A binder for NifW, a nitrogen fixation protein from Gammaproteobacteria, faces a chemically mixed site. Its largely helical surface sets leucine, isoleucine and methionine beside charged side chains and exposed backbone, so a partner has to cover the greasy parts without stranding the polar ones. All the structures here were computed, and every statement about binding rests on a prediction for the interface, not on a measurement.

Target sequence: MTHVSHGSLAKHKPSTLEHIAQLENMTEVLAYLEIDADRSFVEAHQQQLMRRFNGYLILSKADDWFSCRRALKNAYCRIQRTNTNLQTGRQACRGCTSCERR

Starting binder: SSSALSRLKFIKMMAEMIKLIKEMREKMKAASGGGGEDDFDEEEERKIMKIVDKNHDKIMKKIS

Predicted structure:
Amino acid sequence: MTHVSHGSLAKHKPSTLEHIAQLENMTEVLAYLEIDADRSFVEAHQQQLMRRFNGYLILSKADDWFSCRRALKNAYCRIQRTNTNLQTGRQACRGCTSCERR
Amino acid sequence: SSSALSRLKFIKMMAEMIKLIKEMREKMKAASGGGGEDDFDEEEERKIMKIVDKNHDKIMKKIS
Repeated sequence: MTHVSHGSLAKHKPSTLEHIAQLENMTEVLAYLEIDADRSFVEAHQQQLMRRFNGYLILSKADDWFSCRRALKNAYCRIQRTNTNLQTGRQACRGCTSCERR
Repeated sequence: SSSALSRLKFIKMMAEMIKLIKEMREKMKAASGGGGEDDFDEEEERKIMKIVDKNHDKIMKKIS
């Protein structure tokens, strides 16, 4: 019988956010969160994606793997909308049904 | 080379941003949870992104 309350003595295993803080780029973060993303787009916009992801983590109070994944997916879709085809109407990509879960 | 330095900077940047996230959450303290947070209020998003951008710039300057 495994007593999984391992928080008694040893440090808890890292939370999702703590694990993400150990990763070396947004591509690894996307892979950890299992988000299907265009690698070259991510590499070209890494800083933009990172900042938006962090903002969405604050807004959504994301703590677990699933909520962090949703936050990053939303950030990814947002920057795609901003950078893909909207030079004038940044809101026009709202109907982007893109990379919802599948 | 540049990729190794970039990775170190990324790790430091993300770690500092995670600290900011934890601090902001403690202040917002929304205990219950359970809401769906698919869309954010655009005004609230704009304010948070300003904070994030400001802190990102400060940290980038510090680790450069």

The starting design, which served as the first lead, had two helices joined by a loop. Its first helix ran from the target's Glu24 past Met50 to Ala62, while its second lay along the stretch from Gln47 to Leu59. Substitutions always refer to the binder.

## Trial 1: R25W/D38Q/V52L

The binder's Arg25 hydrogen-bonded to the backbone of the target's Leu57 and Ala62, its Asp38 paired with target Arg70, and its Val52 lay against target Arg51 and Asn54. With all three replaced, computed binding went down sharply, and the lead stayed.

Trp25 spread over the target's Leu17, Leu57, Ile58 and Lys61 to Asp63, still bonding to backbone. Gln38 lost the salt bridge, and Leu52 traded Arg51 for Ile58. The larger side chains may have fitted poorly, but no single cause could be assigned.

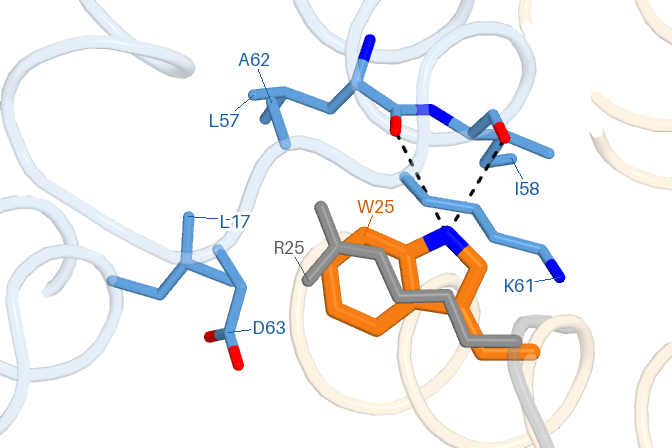
R25W is shown beside target Leu17, Leu57, Ile58 and Lys61 to Asp63, with the old side chain gray, the new one orange and the target blue. Here and below, any dashes link polar atoms that lie close in one sampled model; a bond that most other predictions lack is treated as absent in the text.

## Trial 2: A30P/M49E

The binder's Ala30, in the first helix, made no lasting contact, whereas its Met49, in the second, rested on the target's Arg51 and Arg52. The variant was a far poorer predicted binder and was dropped.

The complex could not be modelled reliably, so no new contacts could be read. Proline may have disrupted the helix, or glutamate may have been a poor substitute for methionine's nonpolar surface, despite the nearby positive charges.

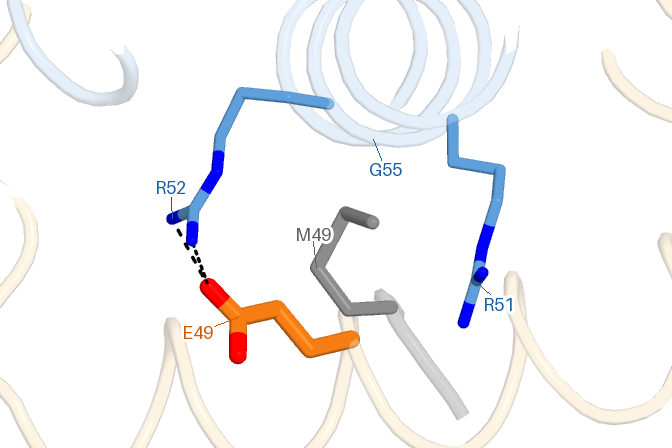
M49E is shown with target Arg51, Arg52 and Gly55.

## Trial 3: I11T/R25Q/E37P

Binder Ile11 touched target Glu24, Arg25 held the target backbone at Leu57 and Ala62, and the loop's Glu37 only grazed the target. Predicted affinity was higher, and this design became the current lead.

Thr11 met the target's Gln22 and hydrogen-bonded to the backbone of Leu23. Gln25 kept arginine's backbone bonds without bringing a positive charge next to target Lys61. Pro37 remained peripheral, and binder Lys22 gained contact with target Leu17. Better polar matching plausibly helped, though the three substitutions shared the credit.

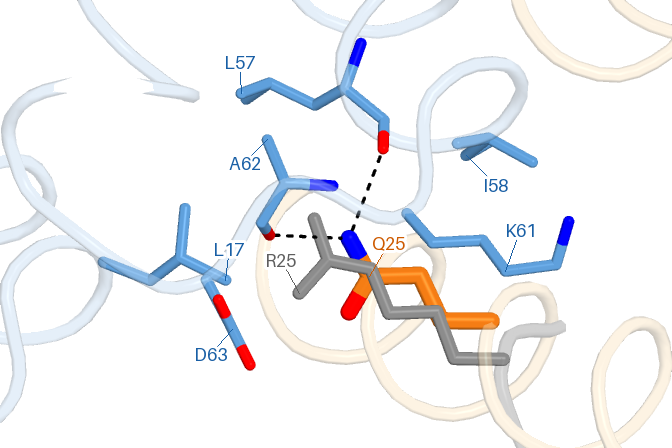
R25Q is shown with target Leu17, Leu57, Ile58 and Lys61 to Asp63.

## Trial 4: I21V

The binder's Ile21 sat in the first helix against target Asn54, Leu57 and Ile58. Shortened to valine, it gave a design predicted to bind more tightly, which took over as lead.

Val21 touched the same residues, so the contacts alone did not explain the gain. Perhaps removing one carbon let the helix settle more comfortably against this patch.

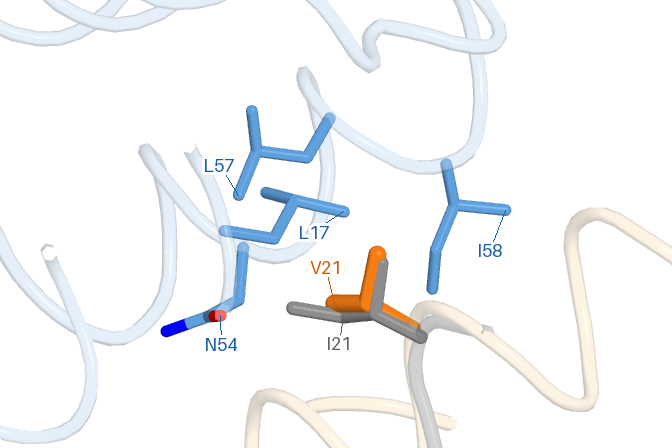
I21V is shown with target Leu17, Asn54, Leu57 and Ile58.

## Trial 5: D38Y

In the current lead, loop residue Asp38 formed a salt bridge with target Arg70 and a hydrogen bond with target Asn74. Computed binding hardly moved, and the lead was kept.

Tyr38 found no stable partner. The loop's polar links therefore seemed dispensable, which also made D38Q an unlikely sole cause of the loss in trial 1.

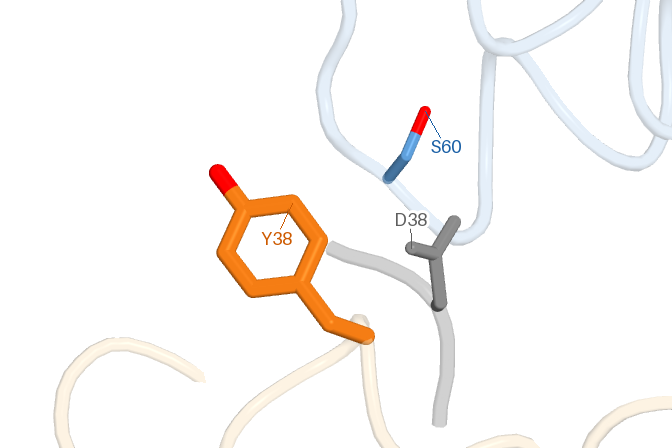
D38Y is shown near target Ser60, with the old binder superimposed on the new pose.

## Trial 6: R7Y/M49W/H56W

Binder Arg7 paired with target Glu24, Met49 covered target Arg51 and Arg52, and His56 touched target Gln47 and Arg51. These aromatic replacements were expected to hurt badly and were not retained.

Tyr7 reached Glu24 without a salt bridge. Trp49 left Arg51 and extended to Gly55, Tyr56 and Leu59, while Trp56 added Met50. Elsewhere, binder Thr11 lost its backbone bond and binder Met14 lost target Phe53, suggesting that the added bulk had shifted the binder.

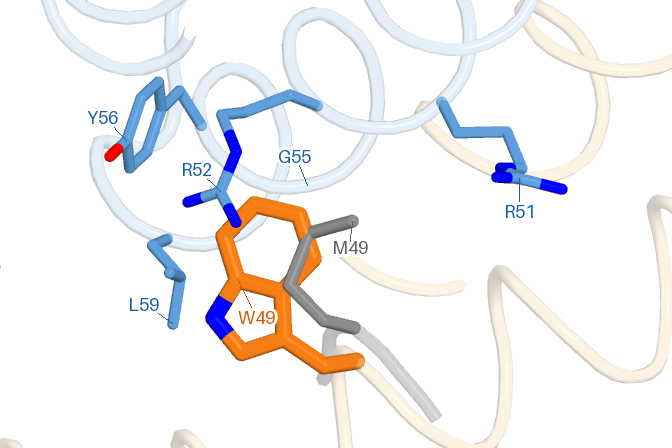
M49W is shown with target Arg51, Arg52, Gly55, Tyr56 and Leu59.

## Trial 7: K22Y/D53N

The binder's Lys22 touched target Leu17 and paired with Glu18, while its Asp53 paired with target Arg51. Predicted affinity was about the same, so the lead stood.

Tyr22 stayed on Leu17 and hydrogen-bonded to target Ser15, and Asn53 hydrogen-bonded to Arg51. Neutral hydrogen bonds apparently could stand in for these salt bridges, unless opposing effects cancelled.

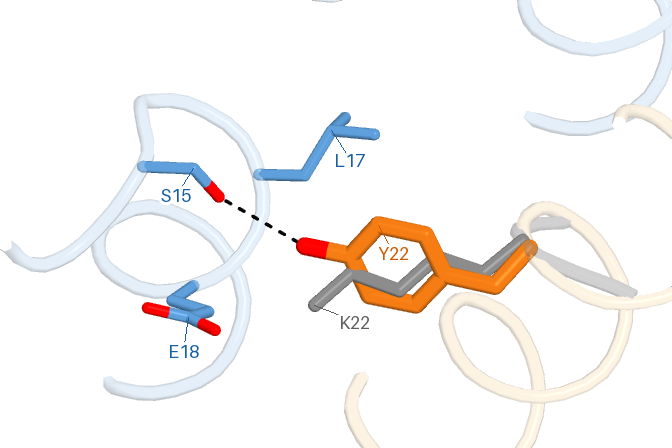
K22Y is shown with target Ser15, Leu17 and Glu18.

## Trial 8: I48V/D53N

Binder Ile48, in the second helix, lay over target Gly55, Ile58 and Leu59, and Asp53 again began paired with Arg51. The variant was an equally good predicted binder, give or take, and did not replace the lead.

Val48 preserved those contacts, and Asn53 again bonded to Arg51. This strengthened the inference that position 53 did not need a charge.

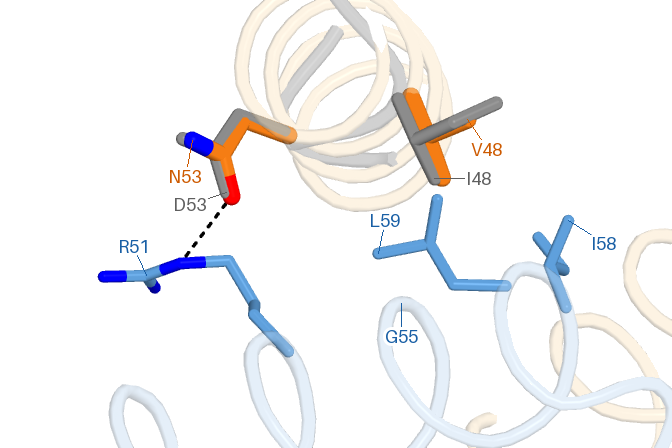
I48V and D53N are shown with target Arg51, Gly55, Ile58 and Leu59.

## Trial 9: R7A/F10W/I48V

Besides Arg7 at target Glu24 and Ile48 over target Gly55, this trial changed binder Phe10, which nestled among the target's Leu23 to Met26, Gln46 and Met50. Computed binding went down, and the variant was set aside.

Ala7 lost the salt bridge. Trp10 occupied much the same site and hydrogen-bonded to the Leu23 backbone, while Val48 kept its neighbours. Since I48V had been tolerated before, the lost charge or the larger ring was the likelier cause.

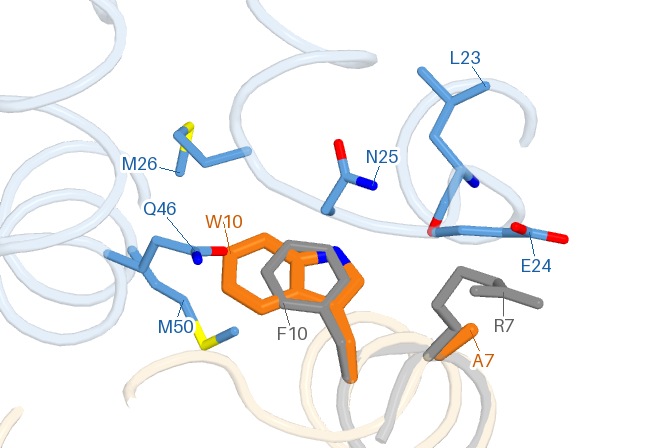
F10W and R7A are shown with target Leu23 to Met26, Gln46 and Met50.

## Trial 10: I48V

Here the binder's Ile48, over target Gly55, Ile58 and Leu59, was changed alone. Predicted affinity was essentially unchanged, and the lead kept isoleucine.

Valine reached the same residues, so either branched side chain seemed sufficient. The trimming that had helped at position 21 brought no evident benefit here.

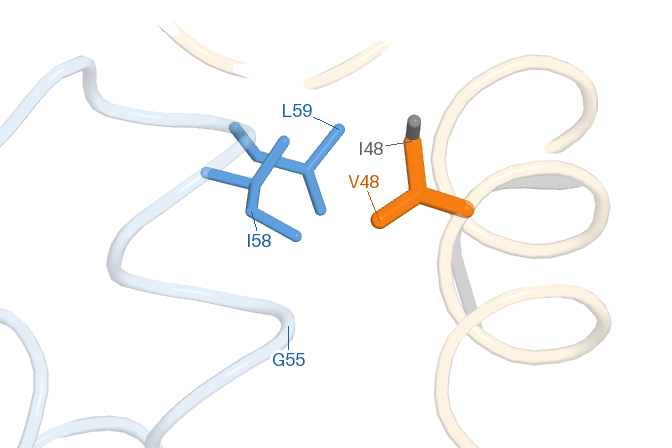
I48V is shown with target Gly55, Ile58 and Leu59.

## Trial 11: Q25F

Binder Gln25 hydrogen-bonded to the target backbone at Leu57 and Ala62 and touched Lys61. The substitution was expected neither to help nor to hurt appreciably, and glutamine stayed.

Phe25 gave up those bonds but covered target Leu17, Leu57, Ile58, Lys61 and Ala62, while the binder's loop lost its links to Arg70 and Ser60. Nonpolar contact probably compensated, so an aromatic ring here did not in itself explain trial 1.

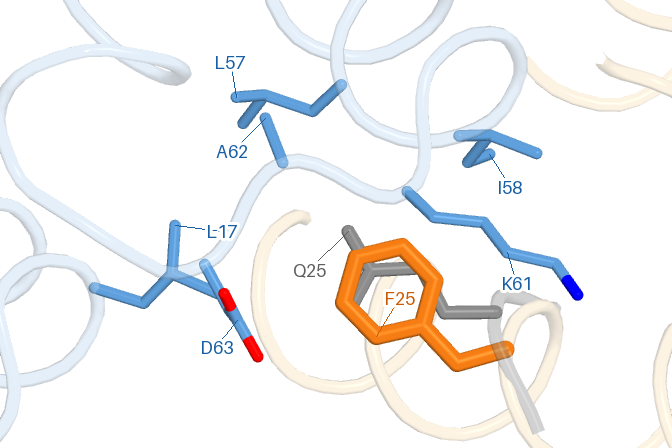
Q25F is shown with target Leu17, Leu57, Ile58 and Lys61 to Asp63.

## Trial 12: A15I/K22R/F40L

The binder's Ala15 skimmed target Ala21, its Lys22 met Leu17 and Glu18, and its loop residue Phe40 rested on target Tyr56, Leu59 and Ser60. This combination was predicted to bind more weakly and was discarded.

Ile15 added little, Arg22 kept Glu18 but traded Leu17 for Ser15, and Leu40 retained only Leu59. Binder Thr11, Met14 and Ile18 each lost a contact too, so a shift of the first helix may have contributed.

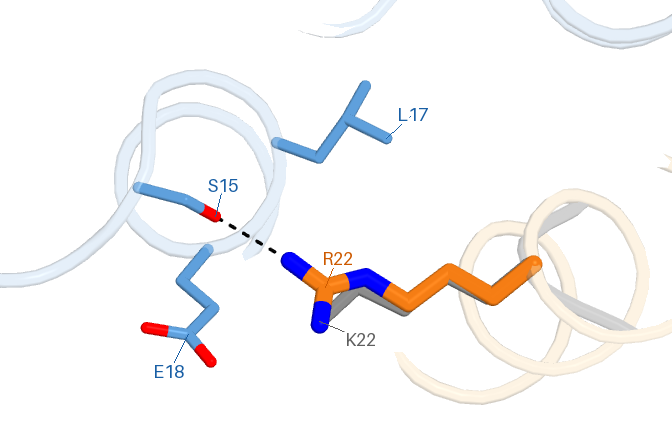
K22R is shown with target Ser15, Leu17 and Glu18.

## Trial 13: R7K/E45P

Binder Arg7 paired with target Glu24. Glu45, in the second helix, formed salt bridges with target Arg52 and Arg78, hydrogen-bonded to Tyr56 and touched Leu59. Predicted affinity was lower, leaving the lead in place.

Lys7 preserved its salt bridge, but Pro45 kept only Leu59, and the neighbouring loop lost contacts. E45P was the likelier culprit, since proline removed the charge and can also distort a helix.

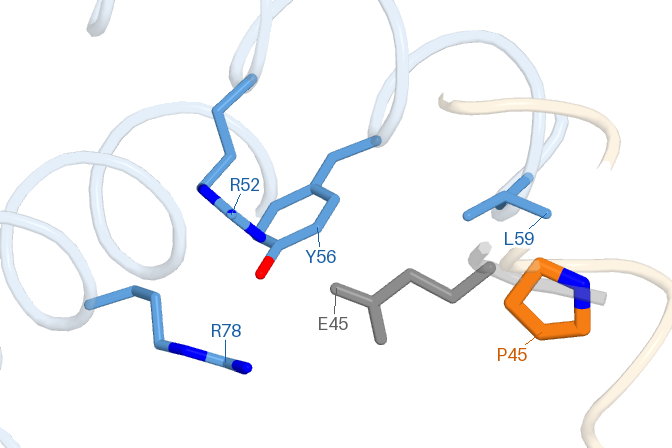
E45P is shown with target Arg52, Tyr56, Leu59 and Arg78.

## Trial 14: R7W/M14F/E45D

This trial altered Arg7 at target Glu24, Glu45 at its arginine and tyrosine partners, and binder Met14, which reached target Ile20, Met50 and Phe53. Computed binding fell steeply, and nothing was carried forward.

Trp7 scarcely met Glu24. Phe14 left Ile20 and Phe53 for Glu24 to Met26 and Val29, while binder Phe10 lost Leu23 and Met26. The shorter Asp45 kept Arg52 but missed Arg78 and Tyr56. Competition between the two rings and the acid's reduced reach could both have mattered.

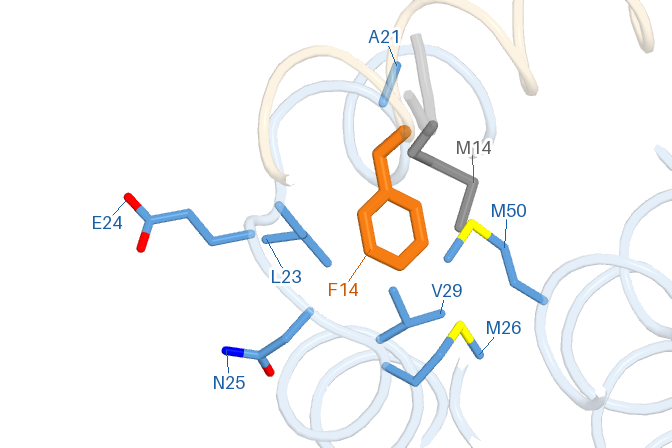
M14F is shown with target Ala21, Leu23 to Met26, Val29 and Met50.

## Trial 15: M17I/G34Q/P37T

Binder Met17 lay against target Asn54, while Gly34 and Pro37 in the loop only brushed the target. The result was a poorer predicted binder, and the lead was unchanged.

Ile17 added target Met50, Gln34 made a backbone hydrogen bond to target Lys61, and Thr37 stayed marginal. However, binder Met14 lost Phe53 and His56 lost Gln47. Branching at position 17 may have disturbed the fit, although the loop changes could not be excluded.

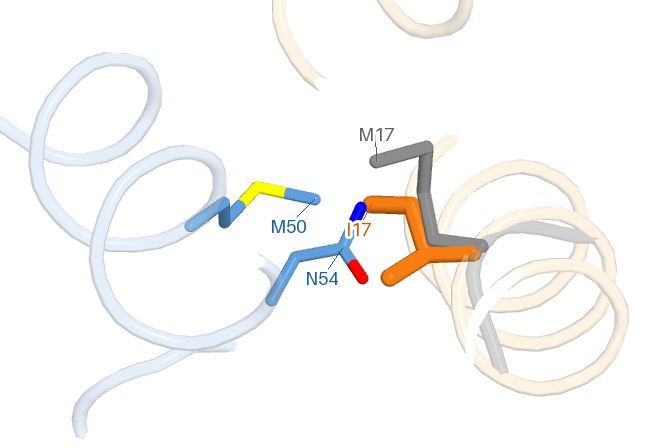
M17I is shown with target Met50 and Asn54.

## Trial 16: F10N/M49T

Binder Phe10 filled the site between the target's Leu23 to Met26 and Met50, and Met49 covered target Arg51 and Arg52. With both made small and polar, the design was predicted to bind much more weakly and was rejected.

Asn10 touched only Glu24, and Thr49 hardly reached Arg52. Binder Met14 slid off Met50 and Phe53, and Thr11 lost its backbone bond. Removing nonpolar surface from both helices probably loosened their seating.

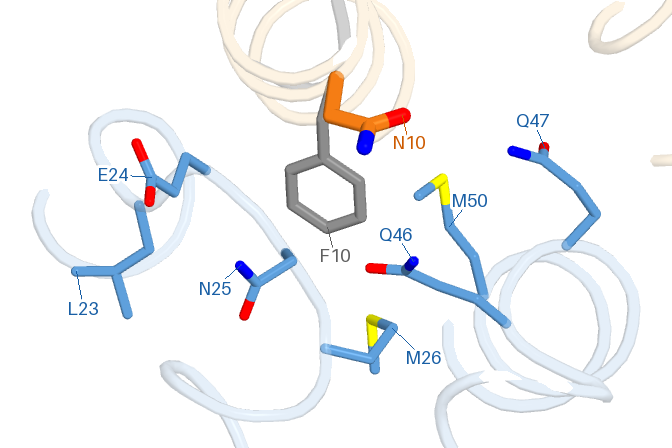
F10N is shown with target Leu23 to Met26, Gln46, Gln47 and Met50.

## Trial 17: S3E/F40Y

Ser3, near the binder's amino terminus, had no regular partner, and Phe40 lay on target Tyr56, Leu59 and Ser60. Computed binding went up, making this the current lead.

Glu3 remained out of contact, and Tyr40 kept only Leu59, as leucine had in trial 12. The contacts did not explain the gain. Added negative charge might have suited the arginine-rich target, but neither substitution was tested alone.

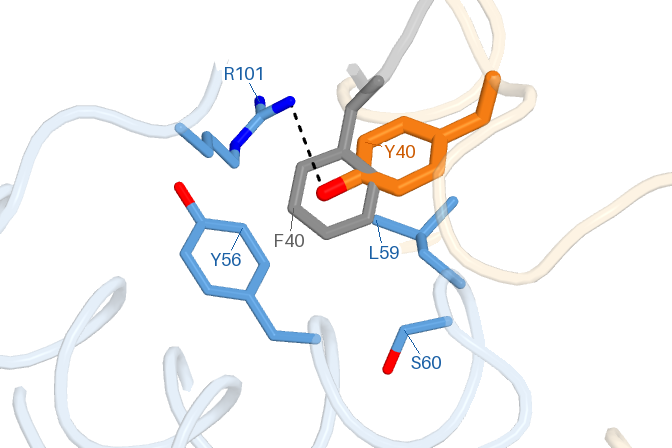
F40Y is shown with target Tyr56, Leu59, Ser60 and Arg101.

## Trial 18: K12L

The binder's Lys12, in the first helix, did not engage the target. Predicted affinity stayed level, and lysine was retained.

Leu12 made no persistent contact either, presumably because this position lay outside the interface.

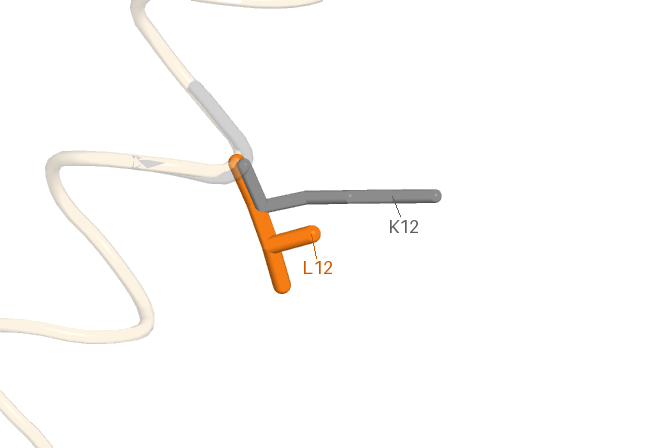
K12L is shown with no target residue near enough to draw.

## What the target wants

The best design came from trial 17 and carried S3E/I11T/I21V/R25Q/E37P/F40Y. It was a far better predicted binder than the start, with a confidently modelled interface.

Final binder: SSEALSRLKFTKMMAEMIKLVKEMQEKMKAASGGGGPDDYDEEEERKIMKIVDKNHDKIMKKIS

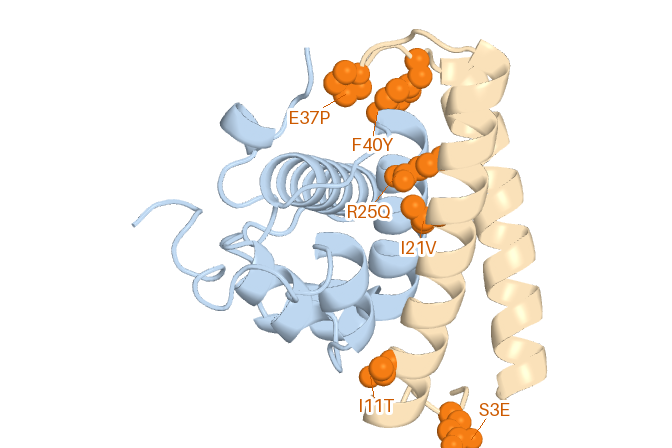
The final complex is shown with the target pale blue, the binder pale orange and the side chains that differ from the start as orange spheres.

The predictions favored a nonpolar core of well-matched size. On the binder, that meant Phe10 between the target's Leu23 to Met26 and Met50, flexible Met14 reaching Ile20 and Phe53, Met17 at Asn54, and Met49 across Arg51 and Arg52. Every design that replaced one of these lost predicted affinity, though always alongside other substitutions. The clearest single preference was valine over isoleucine at binder position 21, while position 48 accepted either.

Around that core, the predictions favored binder Glu45, long enough to reach target Arg52, Arg78 and Tyr56, and were consistent with a positive residue at position 7 facing Glu24. Thr11 and Gln25 bonded to target backbone in an improved design, although phenylalanine served about as well at 25. Tyr40 at target Leu59 arrived together with Glu3, leaving its own contribution uncertain. Binder positions 12, 38 and 53 appeared permissive.

The predictions argued against proline within the helices, several bulky replacements at once, and small polar residues in the core. New contacts tended not to pay when the established ones around the target's Leu23, Met50 and Phe53 were lost.